# Changing a minibinder against a Rhodobium lectin domain

The target is a calcium-mediated lectin domain-containing protein from Rhodobium, and the sequence used here may be just one domain of it.

Target sequence: MASKTILLQSIPKNWYMAWNINTQAAFNICVTLKDDSKTYVDNQCNASQSFMPPLSTGYQQVVGSNMQLQITIASSDTIKTVLQPYSVPSDTGAIIGQGYNLLLEDSNDDDYNDLYASIIAWKASG

The starting design is a 65-residue minibinder: SFSPEEIARIQQKLQQMDLEEQKAYLKKLLKENGGDKEAVKAALKKAMPNNPDILIKEFDAITDD

Predicted structure:
Amino acid sequence: MASKTILLQSIPKNWYMAWNINTQAAFNICVTLKDDSKTYVDNQCNASQSFMPPLSTGYQQVVGSNMQLQITIASSDTIKTVLQPYSVPSDTGAIIGQGYNLLLEDSNDDDYNDLYASIIAWKASG
Amino acid sequence: SFSPEEIARIQQKLQQMDLEEQKAYLKKLLKENGGDKEAVKAALKKAMPNNPDILIKEFDAITDD
Repeated sequence: MASKTILLQSIPKNWYMAWNINTQAAFNICVTLKDDSKTYVDNQCNASQSFMPPLSTGYQQVVGSNMQLQITIASSDTIKTVLQPYSVPSDTGAIIGQGYNLLLEDSNDDDYNDLYASIIAWKASG
Repeated sequence: SFSPEEIARIQQKLQQMDLEEQKAYLKKLLKENGGDKEAVKAALKKAMPNNPDILIKEFDAITDD
């Protein structure tokens, strides 16, 4: 069993968070997305080698602090991730969006496409 | 005693890491700064303007290897 926890520290409370999580792996990959107050993705799993449909997609206001992403693969000994944080500035330099792109390798090959996660938050509701 | 430039570098590194990588990085940073927990903690608080609590708790728990 391998697991990883990623603290999504740049995701502010009360902002609005959108996420899209896809997997394409023979291993069963389970994902939790939560903060201190609410679980947004509750240990949802997928073992399909088809990238579509996503494991989870959604849009919610961030209720708590300390947003985190947890990934568990029971049948693997290791998980390798590449995490790319980003910010979206306005024309005056104020940060209006905060986000992450994540690619994951379940350690059986080196293509880093076994999971893709895209997460972004912004201040105002749509 | 960390400069703004050093704090920015710490923030950039932490943002790209999972929790276990962050813990290892903090142990290294502490050693490189003579074991000065309070100085490193102050720099971490400045480097994490949002959601510092979990990592600060993990840092406070760092003990001898």

The binder sits across several target strands and the loops beside them. From its first helix, Q15 and Q16 rest against target P85. Binder D18, in the following loop, forms a salt bridge with target K4. In helix 2, L19 makes a backbone-to-backbone hydrogen bond with target T5 and lies against T5 and L7, while Q22 hydrogen bonds to target Q9.

Farther along the binder, loop residue M48 touches target Q9, and N51 hydrogen bonds to the target backbone at Q9, I11 and N66. In helix 4, I54 meets target L7 and N66.

Each step changes the template, meaning the best design so far. All structures and effects on binding described here come from calculation, not experiment.

Step 1. The changes are L19F and D53T. Binder L19 lies against target T5 and L7, while D53, in helix 4, only grazes target N66. Predicted binding is greatly reduced, and the calculation cannot place the variant reliably. A phenylalanine ring may be too bulky beside the target strand, but this step cannot separate the two changes.

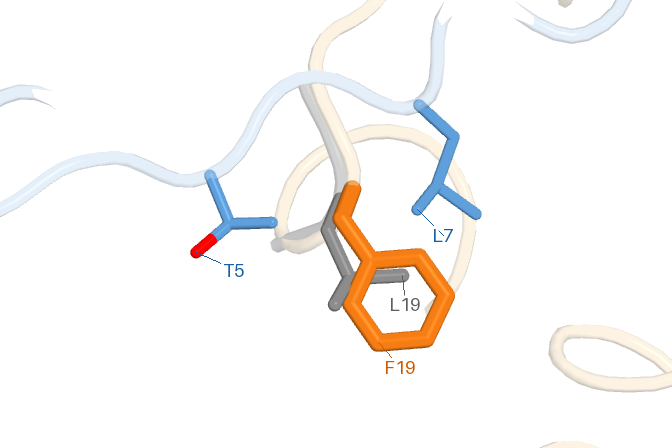
L19F near target T5 and L7, with the variant laid onto the template's pose, the old side chain in gray, the new one in orange and target residues in blue. The close-ups each come from a single predicted structure, whose polar contacts are dashed; only those that persist from model to model count as bonds in the text.

Step 2. Q16V replaces a helix 1 glutamine that rests on target P85. The change is predicted to weaken binding, and no dependable binding geometry emerges. Valine is shorter and branches close to the backbone, so it may both reach P85 less easily and suit the helix less well.

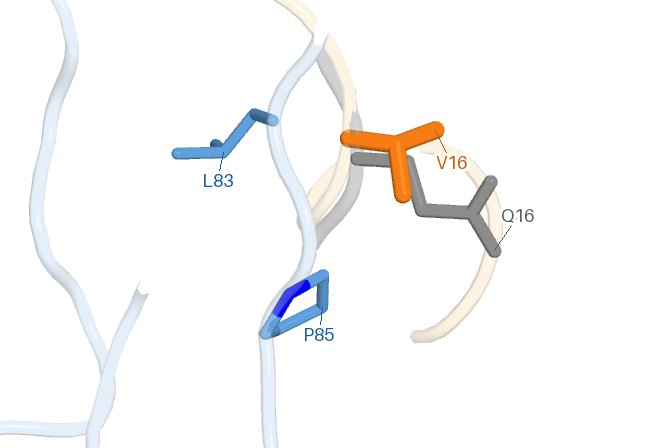
Q16V with target L83 and P85.

Step 3. D18M changes the salt-bridge partner of target K4, and L55I changes a helix 4 residue that brushes target Q9. The pair is strongly disfavored by the calculation, and its contacts are uncertain. Losing the negative charge beside K4 is a plausible cause, though L55I may contribute.

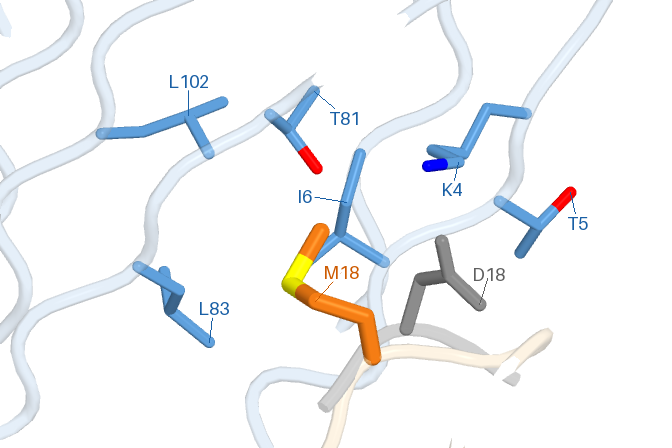
D18M among target K4, T5, I6, T81, L83 and L102.

Step 4. L19Q puts a polar side chain of similar size where leucine meets target T5 and L7. This variant is predicted to bind far more weakly and has no convincing placement. An amide is probably a poor partner for L7 and the methyl group of T5.

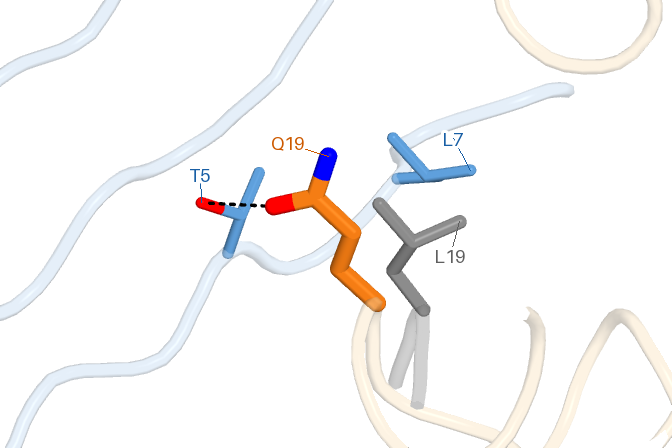
L19Q beside target T5 and L7.

Step 5. D18S exchanges the aspartate paired with target K4 for a small, neutral residue. The change is computed to be very unfavorable, leaving no trustworthy model of the complex. Serine can hydrogen bond but, like methionine, cannot form a salt bridge, which suggests that charge matters here.

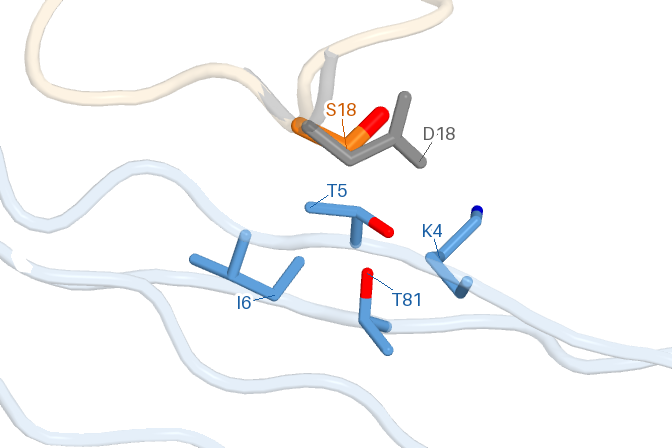
D18S with target K4, T5, I6 and T81.

Step 6. L19I swaps the leucine on target T5 and L7 for its isomer. Predicted binding is sharply reduced, and the binder's position becomes uncertain. Isoleucine is just as hydrophobic but branches nearer the backbone, so this site appears to depend on shape as well.

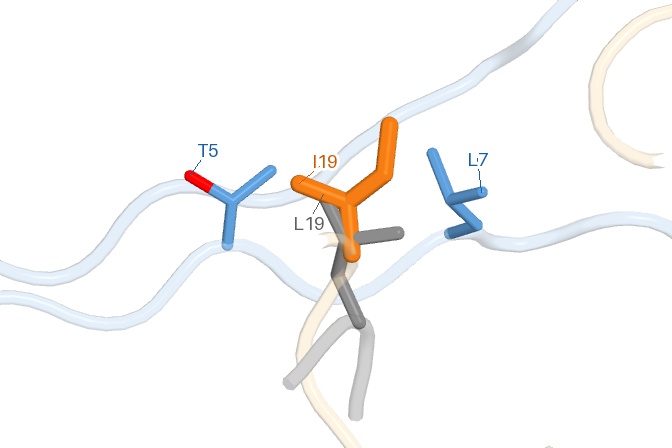
L19I next to target T5 and L7.

Step 7. Q11R and Q15M both alter helix 1. Binder Q11 has no lasting contact with the target, and Q15 touches target P85. Predicted binding is improved, and both changes enter the template. M15 keeps the P85 contact and also reaches target Y100, while R11 finds no steady partner. A flexible, nonpolar methionine against proline and tyrosine rings is the likelier explanation, but a contribution from R11 cannot be excluded.

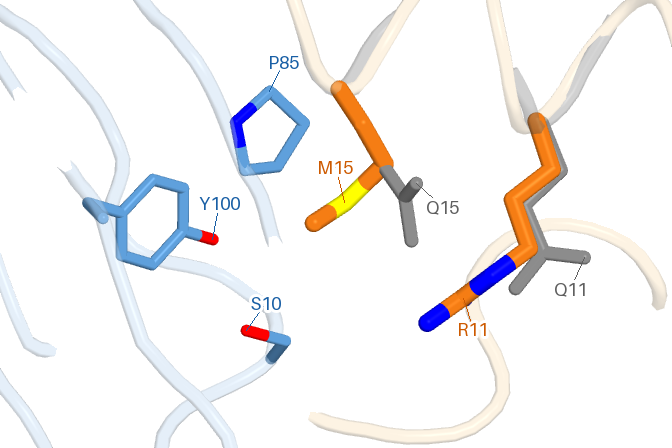
Q15M and Q11R with target S10, P85 and Y100.

Step 8. L19H places histidine at the position that contacts target T5 and L7. The calculation strongly disfavors it and settles on no reliable arrangement. A flat, polar ring probably supplies neither the shape nor the nonpolar surface of leucine.

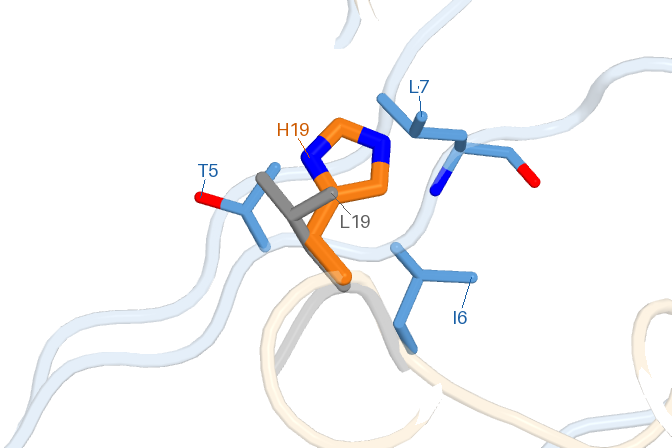
L19H, overlaid on the template's pose, with target T5, I6 and L7.

Step 9. F2Y adds a hydroxyl group to a residue near the binder's N terminus that has no stable target contact. The variant is predicted to bind more weakly. Y2 also stays off the target, although binder N51 gains a backbone hydrogen bond to target Q9 and binder L55 settles against target L7. These contacts do not explain the loss.

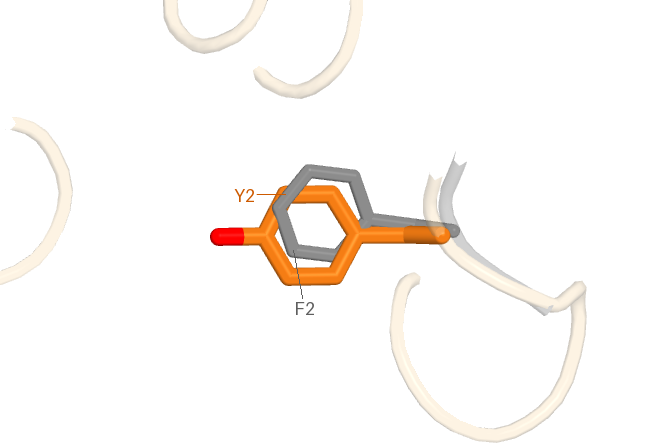
F2Y, with no target residue near enough to be drawn.

Step 10. D53H and L55A alter helix 4, where D53 lightly touches target N66 and L55 skims target L7 and Q9. Together they are predicted to weaken binding greatly, and the new contacts cannot be assigned. Such slight original contacts explain little. Leucine may help support the binder's fold, or histidine may fit poorly beside N66.

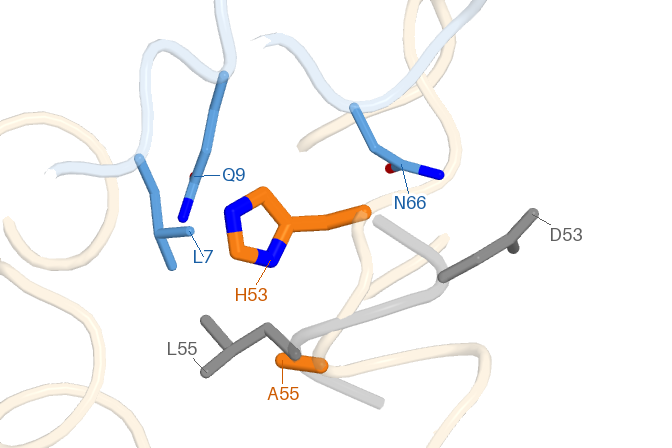
D53H and L55A with target L7, Q9 and N66.

Step 11. D53S and I54S introduce neighboring serines. Binder D53 sits at the edge of target N66, and I54 lies against target L7 and N66. The result is computed to be highly unfavorable. Both serines hydrogen bond to N66, but position 54 no longer touches L7. The new polar contacts may be too little to repay the lost hydrophobic packing, though neither change is tested alone.

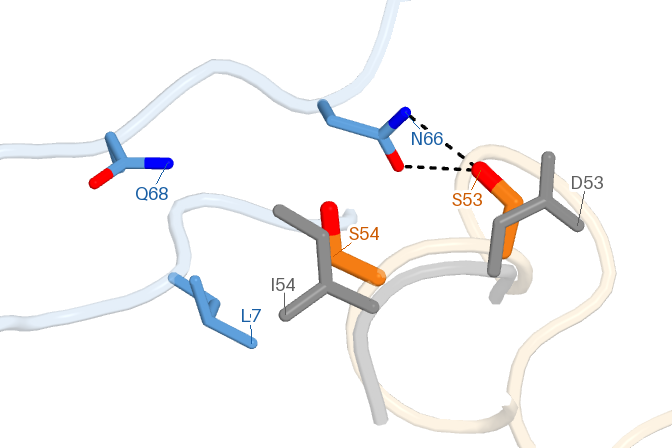
I54S and D53S with target L7, N66 and Q68.

Step 12. M15E and L19R put charges where methionine meets target P85 and Y100 and leucine meets target T5 and L7. Predicted binding is much reduced, with no credible docking arrangement. Burying a charge against nonpolar groups is costly, so either change could be responsible.

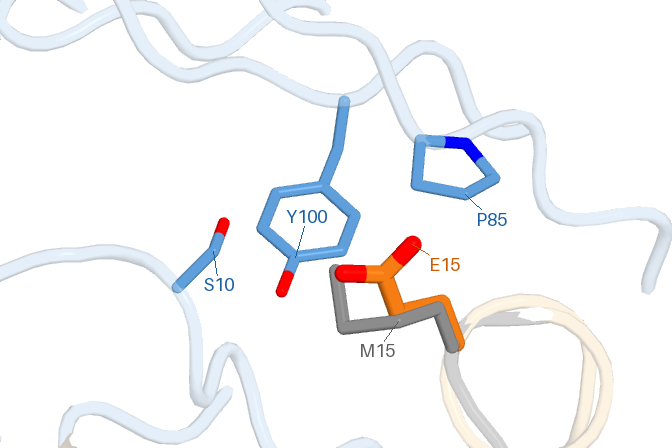
M15E, superimposed on the template's pose, with target S10, P85 and Y100.

Step 13. M15Q restores glutamine at the position touching target P85 and Y100, while E58K reverses the charge of a helix 4 residue with no persistent target contact. This combination is predicted to bind far more weakly, and its placement is unresolved. Losing methionine's packing may matter, as may the altered charge on the helix.

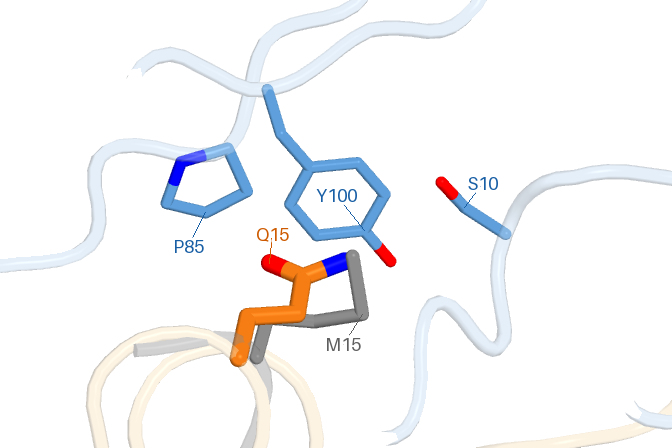
M15Q, laid onto the template's pose, with target S10, P85 and Y100.

Step 14. M15Q now comes with P52A. Binder M15 rests on target P85 and Y100, and loop residue P52 just reaches target Q9. The pair is heavily disfavored by the calculation. Q15 keeps P85 but loses Y100, A52 has no steady target contact, and binder N51 stops packing against target N66. The missing Y100 contact and a looser loop without proline are both plausible causes.

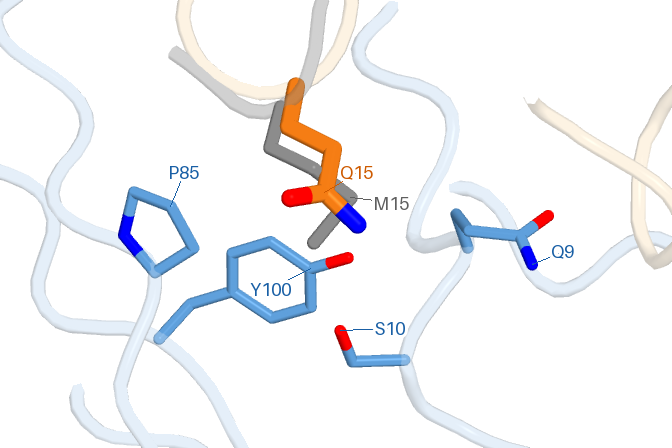
M15Q with target Q9, S10, P85 and Y100.

Step 15. M17V and N51H change two binder loops. M17 makes glancing contact with target L83, while N51 hydrogen bonds to the backbone of target Q9, I11 and N66. The changes are predicted to weaken binding substantially, and no reliable complex results. Histidine may be unable to reproduce asparagine's hydrogen bonds, or valine may disturb the loop leading into binder D18 and L19.

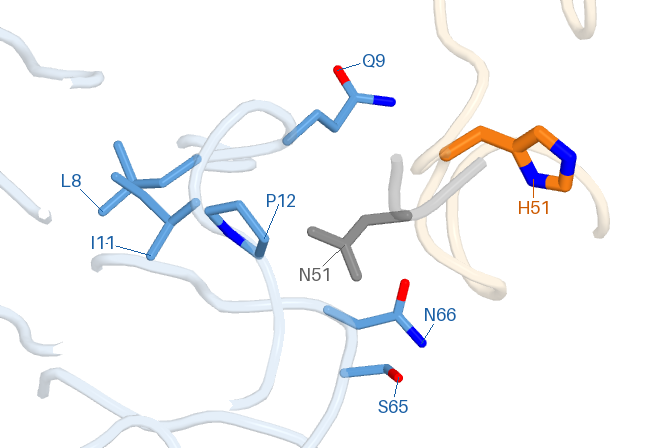
N51H, overlaid on the template's pose, with target L8, Q9, I11, P12, S65 and N66.

Step 16. D53T, this time alone, replaces the aspartate that grazes target N66. The change is predicted to strengthen binding and joins the template. T53 hydrogen bonds to N66, and binder P49 now touches target Q9 and S10, with a backbone hydrogen bond to Q9. Meanwhile, binder Q22 and N51 give up their hydrogen bonds to Q9.

The gain may reflect this rearrangement as well as the N66 bond, which serine also makes in step 11. In hindsight, L19F is the likely source of the loss in step 1, although the template there is different.

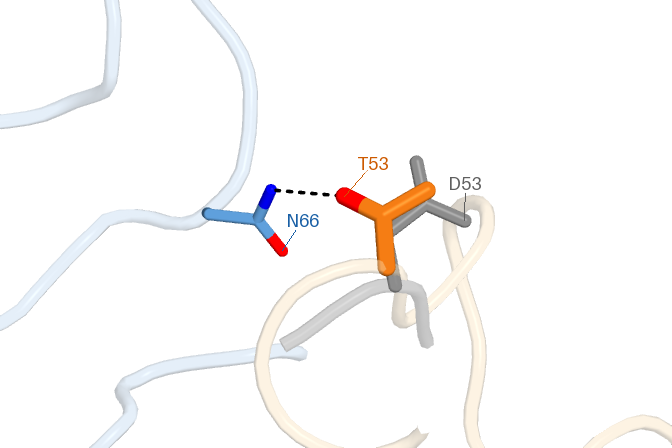
D53T beside target N66.

Step 17. N50S and P52M alter the loop before helix 4. In the current template, N50 hydrogen bonds with target Q9 and S10 and leans on P12, while binder P52 rests against Q9. Predicted binding is reduced. M52 reaches target L7, Q9 and N66, but S50 has no lasting target contact. Binder M15 trades target Y100 for Q9, and P49 loses its Q9 hydrogen bond and S10 contact, although N51 gains hydrogen bonds to target I11 and N66. The losses apparently outweigh the gains, and either change could drive them.

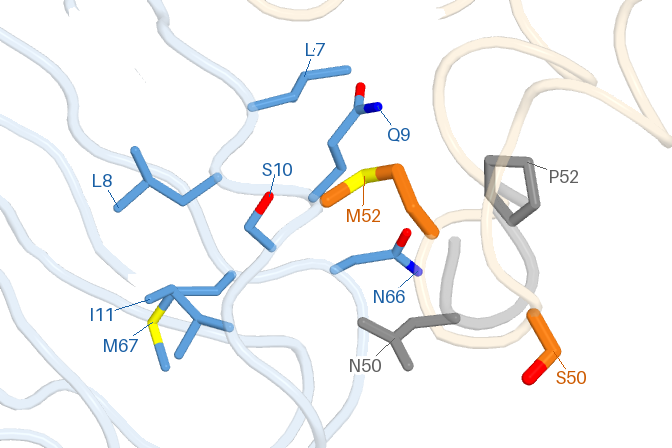
P52M and N50S with target L7 through I11, N66 and M67.

The best design is the template from step 16, which carries Q11R, Q15M and D53T. It is predicted to bind much more tightly than the starting design, and its interface is modelled with confidence.

Final sequence: SFSPEEIARIRQKLMQMDLEEQKAYLKKLLKENGGDKEAVKAALKKAMPNNPTILIKEFDAITDD

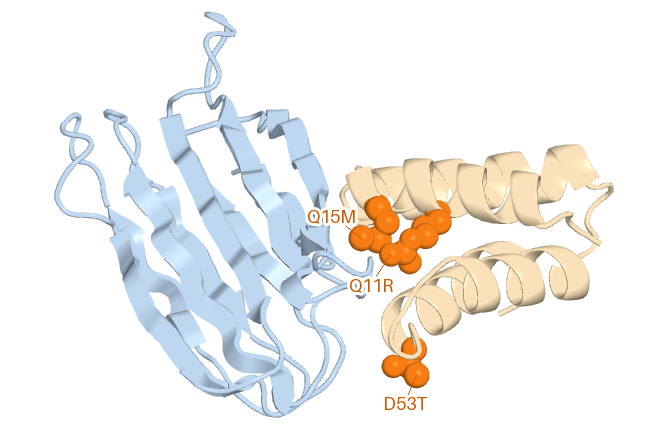
The final complex, with the target in pale blue, the binder in pale orange and the side chains that differ from the start as orange spheres.

So what does this target want from a binder? Along the strand containing target K4, T5 and L7, the predictions favor aspartate at binder position 18 for the salt bridge and leucine at 19 for close nonpolar packing beside a backbone hydrogen bond. Over target P85 and Y100, they favor designs with methionine at 15, alongside glutamine at 16 on P85. Near target N66, they favor threonine at 53 for a hydrogen bond and, apparently, a hydrophobic isoleucine at 54 that also reaches target L7. The binder loop from M48 to P52 covers target Q9, S10 and P12, with P49 and N50 supplying hydrogen bonds.

The calculations argue against removing the charge at 18, putting valine at 16, or replacing L19 with an aromatic, polar or differently branched residue. Polar replacements at 15 and 54 and changes at 50 to 52 or 55 also look risky, though that evidence comes only from paired changes. Added hydrogen bonds do not guarantee better predicted binding, especially when existing packing is lost along the way.